The target is a DUF559 domain-containing protein from Bacteria candidate phyla.

Target sequence: MTKIYARKDRKIIRNKLRQNMTKSETVFWKYAKRKNLGYLFRRQYSIGKYIVDFYCPALKLIIEIDGITHLDEDVYNNDVIRQKYLENLGHKILRFKSEEILLNLHAVLENLSIYLKEREKQLQTSASPLPSLRRSGTSS

Starting nanobody, numbered sequentially along the chain: DVQLQASGGGSVQAGGSLRLSCVASQNISRFLLLGWYRQVPGSQRERVALIFNRAPLYAGSVEGRFTISRDNAKNSIYLQMNNLKPEDSAVYYCRAQSSSAYWGQGTQVTVSS

The two are predicted to dock like this:
């Protein structure tokens, strides 16, 4: 981008878009905060150069609530690159449209609860033993 | 109304591979959750693999051996099954969910020791 500075109208537009998505993010957070889904979630978490909407460290799970701008066809290539980057770091990415959160929340939460438990099982079966496993036990 | 047609089942010796396919009568991009389930007679259907958008997830008993995928252009859901074991013998059902859940008719997988 060769524009001299980000214009005030662009900042206003980004703020407006964020406000429009805040409703669905607020609704989701109400059910995810304080380990209400059984796991700790963090908001607006940084992973490399990307910021993700919600992140569960224990499950290496990213949850994003996308408006139309996140999933429109004009950005598919960049979204593929971002998704590959995050997945190569070992993360799973779940994406919901705002409408799914606002209009179909109970189905989303029900399927999400299933997914969280299965993700936990997956990590337990593929993870190495805890780092405390020493080869000889003599370096304590 | 969505019709799901499952295929690709058959008989195979332990250690073998099969690829299951499930073709939808409508565009599968409409569905939030796609999956494969299996059932042994007299038991409830159990989840084998899910794909939630682009995030696949597997039952522990099949992790590392099975791969779920989707091809929106072919309206198809796949299950690649490798290193099959006798305990994988079952009828396999594909499932697609939007506001309602839709099931395929099932395809038999038989793994002999």
């Amino acid at each position: 981008m060769t524009k001299i500075y980000a214009r005030k109208d662009r900042k206003i537009i980004r703020n407006k878009l964020r406000q429009n998505m805040t409703k669905s993010e607020t609704v989701f957070w109400k059910y995810a905060k304080r380990k209400n889904l059984g796991y700790l979630f963090r908001r607006q978490y940084s992973i490399g150069k990307y910021i993700v909407d919600f992140y569960c460290p224990a499950l290496k799970l990213i949850i994003e609530i996308d408006g139309i701008t996140h999933l429109d066809e004009d950005v598919y290539n960049n979204d593929v690159i971002r998704q590959k980057y995050l997945e190569n770091l070992g993360h799973k990415i779940l994406r919901f449209k705002s409408e799914e959160i606002l209009l179909n929340l109970h189905a989303v939460l029900e399927n999400l609860s299933i997914y969280l438990k299965e993700r936990e099982k997956q990590l337990q079966t593929s993870a190495s033993p805890l780092p405390s496993l020493r080869r000889s036990g003599t370096s304590s | 109304d969505v019709q799901l047609q499952a295929s690709g089942g058959g008989s195979v010796q332990a250690g073998g591979s099969l690829r299951l396919s499930c073709v939808a009568s409508q565009n599968i991009s409409r569905f939030l959750l796609l999956g494969w389930y299996r059932q042994v007679p007299g038991s409830q259907r159990e989840r084998v693999a899910l794909i939630f958008n682009r995030a696949p997830l597997y039952a522990g008993s099949v992790e590392g051996r099975f791969t779920i995928s989707r091809d929106n252009a072919k309206n198809s859901i796949y299950l690649q099954m490798n290193n099959l074991k006798p305990e994988d013998s079952a009828v396999y059902y594909c499932r697609a969910q939007s506001s309602s859940a839709y099931w395929g008719q099932g395809t038999q997988v038989t793994v002999s020791s």

All structures and binding changes described here are computed predictions rather than measurements.

## Round 1: Y58F

Is the Y58F variant predicted to improve on the parent sequence for binding the target?

Result: No, it is about on par, and the substitution is not kept.

Binder Y58, in CDR2, only grazes target Q122, and phenylalanine does the same. The two side chains differ by a hydroxyl group, which apparently contributes little at this edge of the interface.

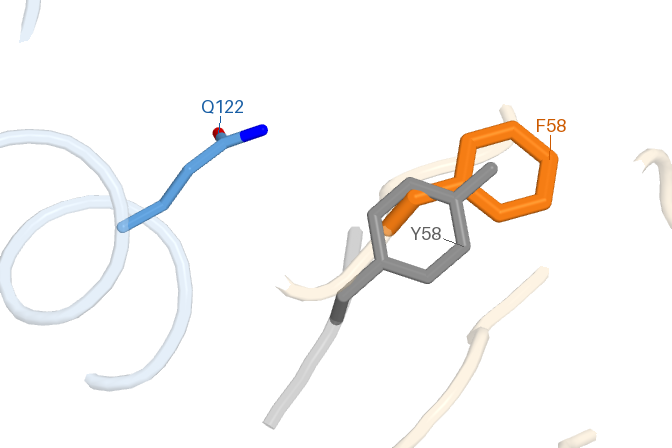
Y58F beside target Q122, with the old side chain in gray, the new one in orange and target residues in blue, as in all the close-ups. These views use one predicted model apiece and draw its polar contacts as dashes; a bond that most other predictions lack is treated as absent in the text.

## Round 2: L57F

Is the L57F variant expected to be a stronger or weaker binder than the parent sequence?

Result: Weaker, so L57 stays.

This CDR2 leucine rests against the target's helical residues Y115, E118, R119 and Q122. With phenylalanine, the binder has no reliable modelled pose. Both residues are hydrophobic, so shape is the likelier problem: a rigid, flat ring may not settle where leucine does.

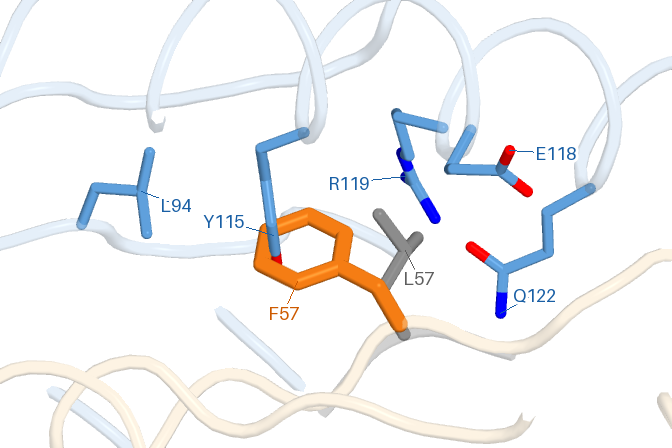
L57F laid onto the parent's pose, near target Y115, E118, R119 and Q122.

## Round 3: A55P

Which word fits the A55P variant's predicted binding: stronger or weaker?

Result: Weaker, and the substitution is dropped.

Binder A55, also in CDR2, lightly touches target I93, L94 and Y115. The proline variant cannot be placed with confidence. Proline adds bulk, restricts the backbone and removes its NH group, any of which could disturb a loop lying this close to the target.

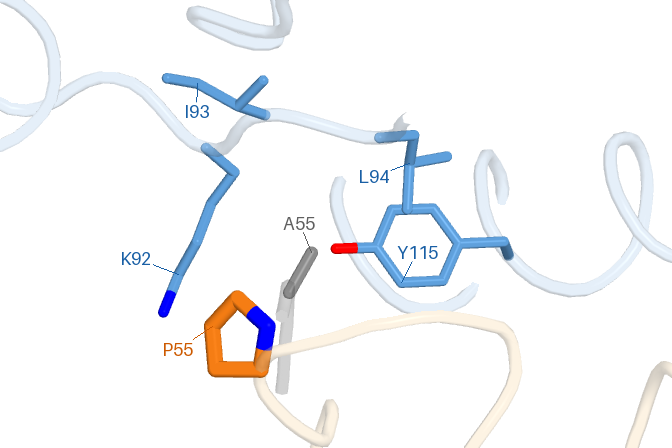
A55P with target K92, I93, L94 and Y115.

## Round 4: L50K

In which direction does the predicted affinity for the target move with L50K?

Result: Downward, so the parent sequence is unchanged.

L50 in the binder's CDR2 makes only glancing contact with target I114, yet lysine leaves the docking uncertain. A charge may be costly beside that hydrophobic side chain, or leucine may help support the binder's own loop.

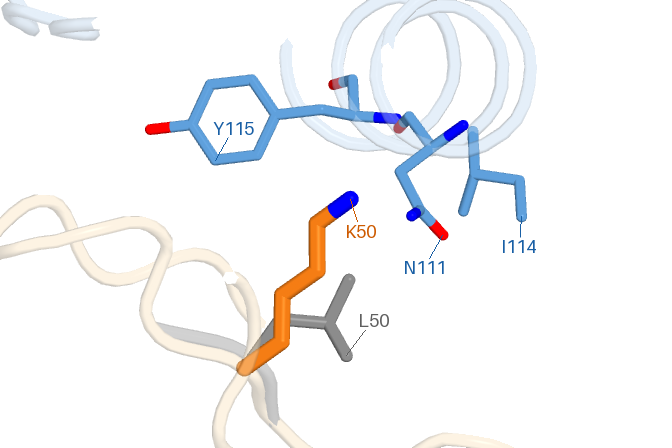
L50K laid onto the parent's pose, near target N111, I114 and Y115.

## Round 5: A55W

Could A55W give the binder a tighter modelled hold on the target?

Result: No, a looser hold, and A55 remains.

Alanine's light contact with target I93, L94 and Y115 might suggest a space waiting to be filled. With tryptophan, however, no dependable pose emerges. Taken with the proline result, this suggests little spare room at binder position 55.

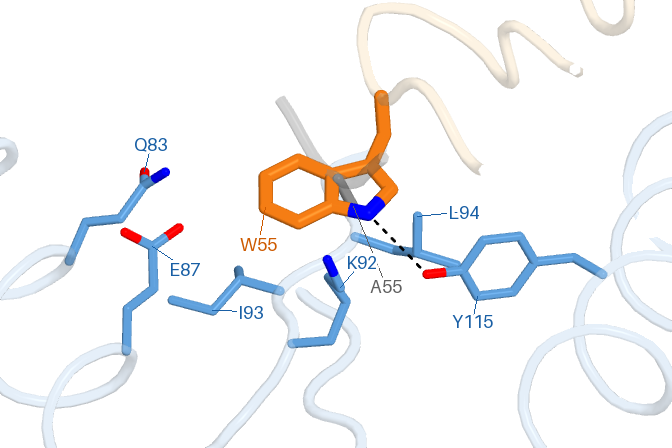
A55W among target residues including K92, I93, L94 and Y115.

## Round 6: L50Y

Is the target predicted to be bound less tightly after L50Y?

Result: Yes, less tightly, so L50 is retained.

Tyrosine replaces the binder leucine that brushes target I114, and the complex again has no well-defined arrangement. Since tyrosine is uncharged, charge alone cannot explain both losses here. Leucine's compact, nonpolar shape may be what matters, though its sparse contacts do not settle the question.

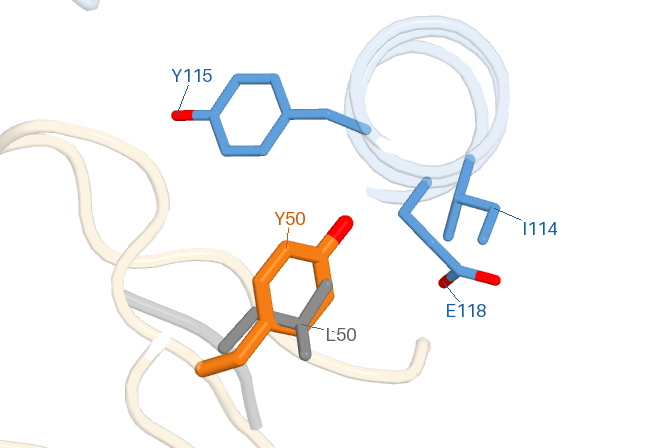
L50Y laid onto the parent's pose, near target I114, Y115 and E118.

## Round 7: R54E

Does the R54E variant improve on the parent sequence in predicted binding?

Result: Yes, by a large margin, and it becomes the new parent sequence.

In CDR2, binder R54 places a positive charge close to target R95, which is also positive. Glutamate makes no persistent contact with the target, so the gain probably comes from relieving that repulsion.

The surrounding interface shifts too. Binder L32 now packs against target N111, binder A55 against target L94, and binder L57 against target K92, while the binder's framework residue R47 loses its contact with target I114.

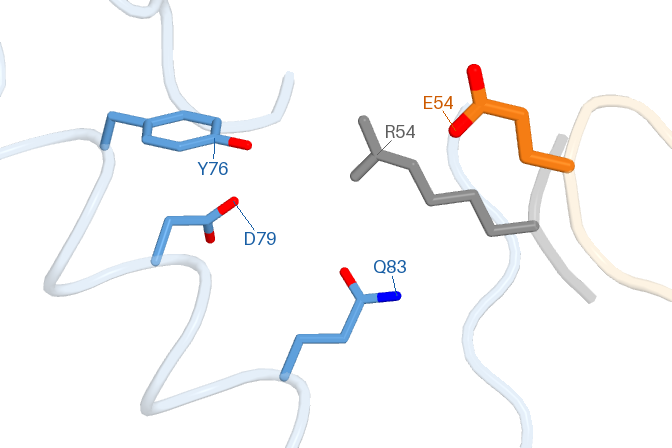
R54E with target Y76, D79 and Q83.

## Round 8: L33F

Does L33F make for a stronger or weaker predicted binder than the parent sequence, which now carries R54E?

Result: Much weaker, and it is set aside.

Binder L33, in CDR1, lies against the target's helical residues N111 and I114. Phenylalanine yields no trustworthy pose. Leucine may already fill the available space, so that a larger ring would push the binder away from the helix.

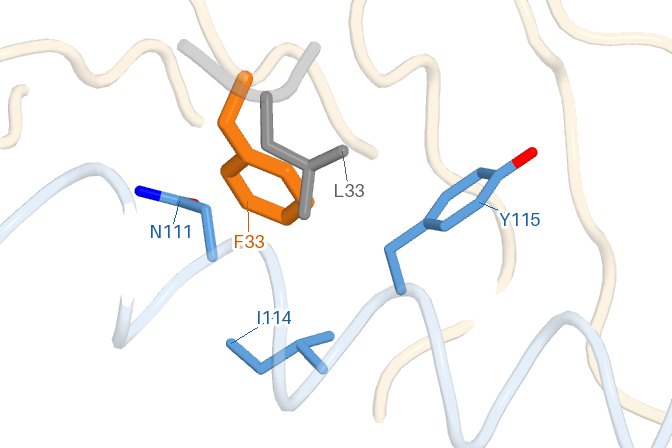
L33F with target N111, I114 and Y115.

## Round 9: P56W

Is stronger or weaker the word for the P56W variant's computed binding?

Result: Weaker, by a wide margin, so P56 stays.

The backbone of this CDR2 proline forms a hydrogen bond with K92, on a target strand. With tryptophan, the binder's position becomes uncertain. Tryptophan has the same backbone carbonyl, but proline's ring may be what holds it in place, and the added bulk could also interfere.

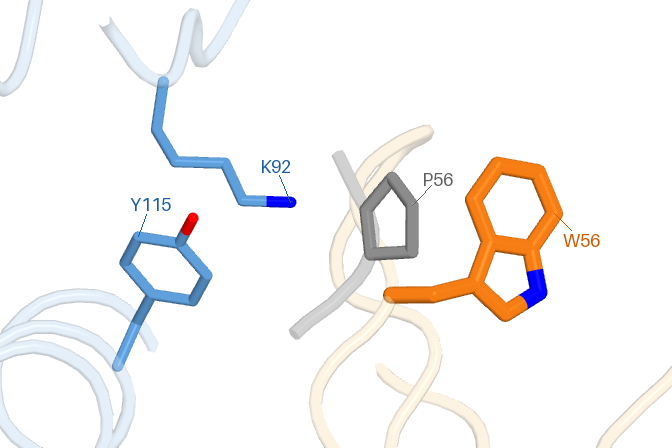
P56W with target K92 and Y115.

## Round 10: L57V

Which way does the expected affinity move with L57V?

Result: Sharply downward, and the parent sequence keeps L57.

Binder L57 now packs against target K92, Y115, E118 and R119. Valine keeps Y115 and E118 and touches Q122, but loses K92 and R119. The backbone hydrogen bond from binder A55 to target Y115 also disappears. Valine is shorter and branches nearer the backbone, so it seems unable to span both strand and helix. Together with L57F, this points to a close shape requirement.

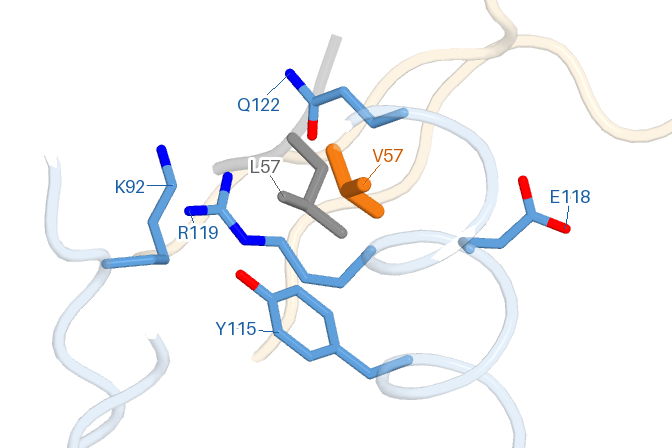
L57V with target K92, Y115, E118, R119 and Q122.

## Round 11: E54N

Could E54N tighten the binder's predicted hold on the target?

Result: Yes, the hold is tighter, and this variant takes over as the parent sequence.

Where binder E54 has no lasting contact, asparagine packs against target R95 and forms a hydrogen bond to its backbone. A short, neutral amide can both donate and accept hydrogen bonds, which suits the edge of a strand. It appears to keep the benefit of removing the original positive charge while adding a direct contact.

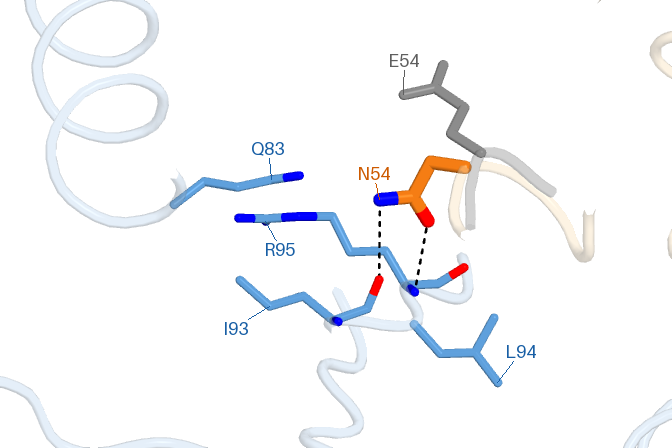
E54N with target Q83, I93, L94 and R95.

## Round 12: A55V

Is the target expected to be held less tightly after A55V?

Result: Yes, far less tightly, so the substitution is discarded.

In the current parent sequence, binder A55 packs against target L94 and Y115, and its backbone forms a hydrogen bond with Y115. Valine keeps only the L94 contact. Binder L57 also loses touch with target K92, although binder N53 gains packing against target F96. Even two extra methyl groups seem enough to displace the loop, consistent with the proline and tryptophan results.

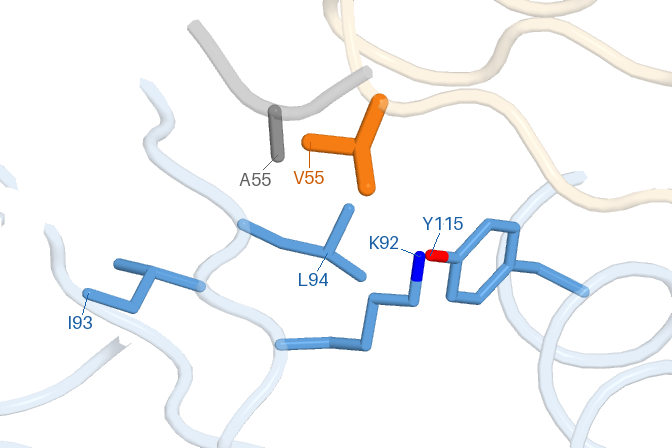
A55V with target K92, I93, L94 and Y115.

## Round 13: L57T

Is the L57T variant a predicted improvement over the parent sequence?

Result: No, it is a large step backward and is not carried on.

Threonine gives no convincing pose in place of the binder leucine that contacts target K92, Y115, E118 and R119. It shares valine's short, branched shape and adds a polar hydroxyl. With phenylalanine also faring worse, the site appears to favor leucine's particular reach and shape.

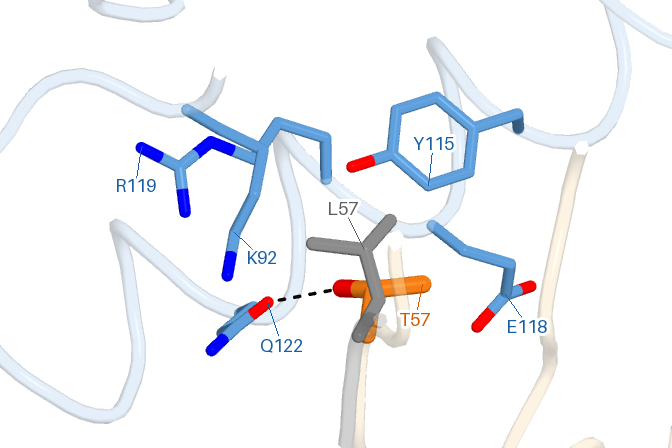
L57T with target K92, Y115, E118, R119 and Q122.

## Round 14: F52L

Is the F52L variant modelled as a stronger or weaker binder than the parent sequence?

Result: Stronger, and F52L joins N54 in the new parent sequence.

Binder F52, in CDR2, sits in a largely hydrophobic patch formed by target L94, F96, N111, L112 and Y115. Leucine touches the same residues, so the contacts alone do not explain the gain. A smaller, more flexible side chain may fit between strand and helix with less strain.

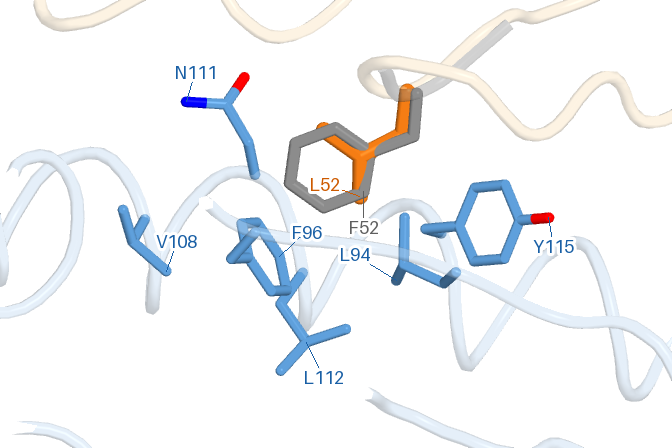
F52L with target L94, F96, V108, N111, L112 and Y115.

## Round 15: L32W

Stronger or weaker: which describes the predicted binding of the L32W variant?

Result: Far weaker, so L32 is kept.

By now, binder L32 in CDR1 nestles against target E100, A107, V108 and N111. The tryptophan variant has no reliable placement on the target. Its double ring probably needs more room than this helical surface offers, echoing the result at neighboring binder position 33.

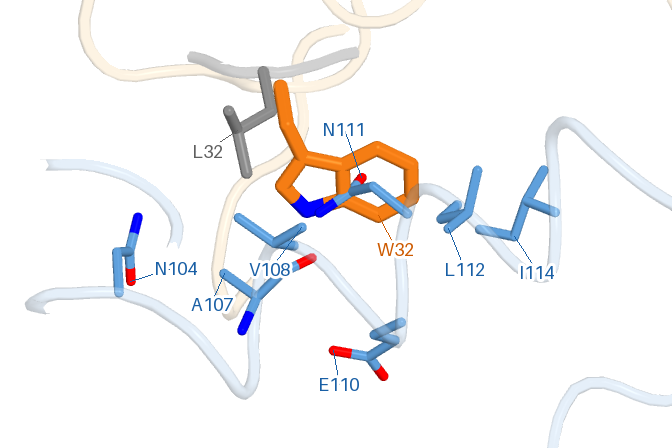
L32W laid onto the parent's pose, near target residues including A107, V108 and N111.

## Round 16: A55M

Where does the computed affinity go with A55M?

Result: Steeply downward, and A55 stays.

Alanine packs against target L94 and Y115 and makes a backbone hydrogen bond to Y115, whereas methionine leaves the pose unresolved. Methionine is flexible and unbranched, so rigidity or branching cannot account for every loss at this binder position. Proline, tryptophan, valine and methionine are all larger than alanine, making size the simplest explanation.

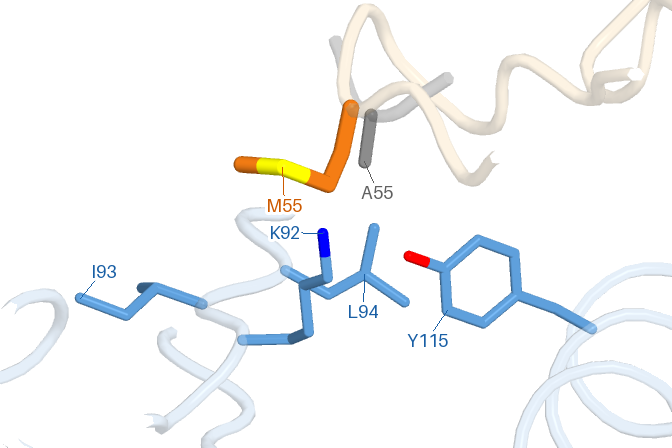
A55M with target K92, I93, L94 and Y115.

## What the predictions favor

The best design carries F52L+R54N, with position 54 reached by way of glutamate. Its modelled interface is confident, and it is predicted to bind far better than the starting nanobody.

Final sequence: DVQLQASGGGSVQAGGSLRLSCVASQNISRFLLLGWYRQVPGSQRERVALILNNAPLYAGSVEGRFTISRDNAKNSIYLQMNNLKPEDSAVYYCRAQSSSAYWGQGTQVTVSS

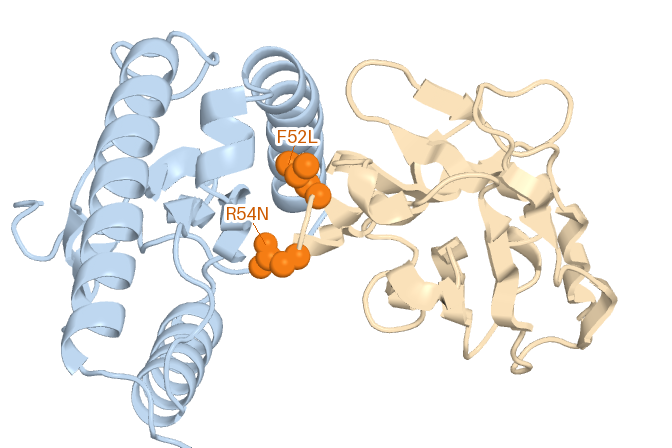
The final complex, with the target in pale blue, the binder in pale orange and the side chains that differ from the start as orange spheres.

The predictions favor a CDR2 that fits closely between the target's K92–F96 strand and its helical surface. Along the strand, binder N53 and N54 form hydrogen bonds to the backbone of target R95, with N54 also reaching the backbone of target I93, and the backbone of binder P56 bonds to target K92. Position 54 does best with a neutral amide, and a positive charge there is disfavored.

The packing positions favor modest aliphatic side chains. Binder position 52 prefers leucine to phenylalanine in the patch around target L94, F96 and Y115, and position 55 prefers alanine to every larger residue tried. Leucine is also favored at binder position 57, against target Y115, E118 and R119, at 32 and 33, around target N111, and at 50, which now touches target E118.

Polar contacts complete the modelled interface, though none of the following is tested by substitution. Binder R47 forms a salt bridge with target E118, binder E63 forms a hydrogen bond with target Q122, and Q97 and S98 in CDR3 bond to target N111.

The changes to avoid, on these predictions, are aromatic rings at binder positions 32, 33, 50, 56 and 57, lysine at 50, short branched residues at 57 and added bulk at 55. This target appears to favor compact side chains that fit its surface, backed by hydrogen bonds to its strand.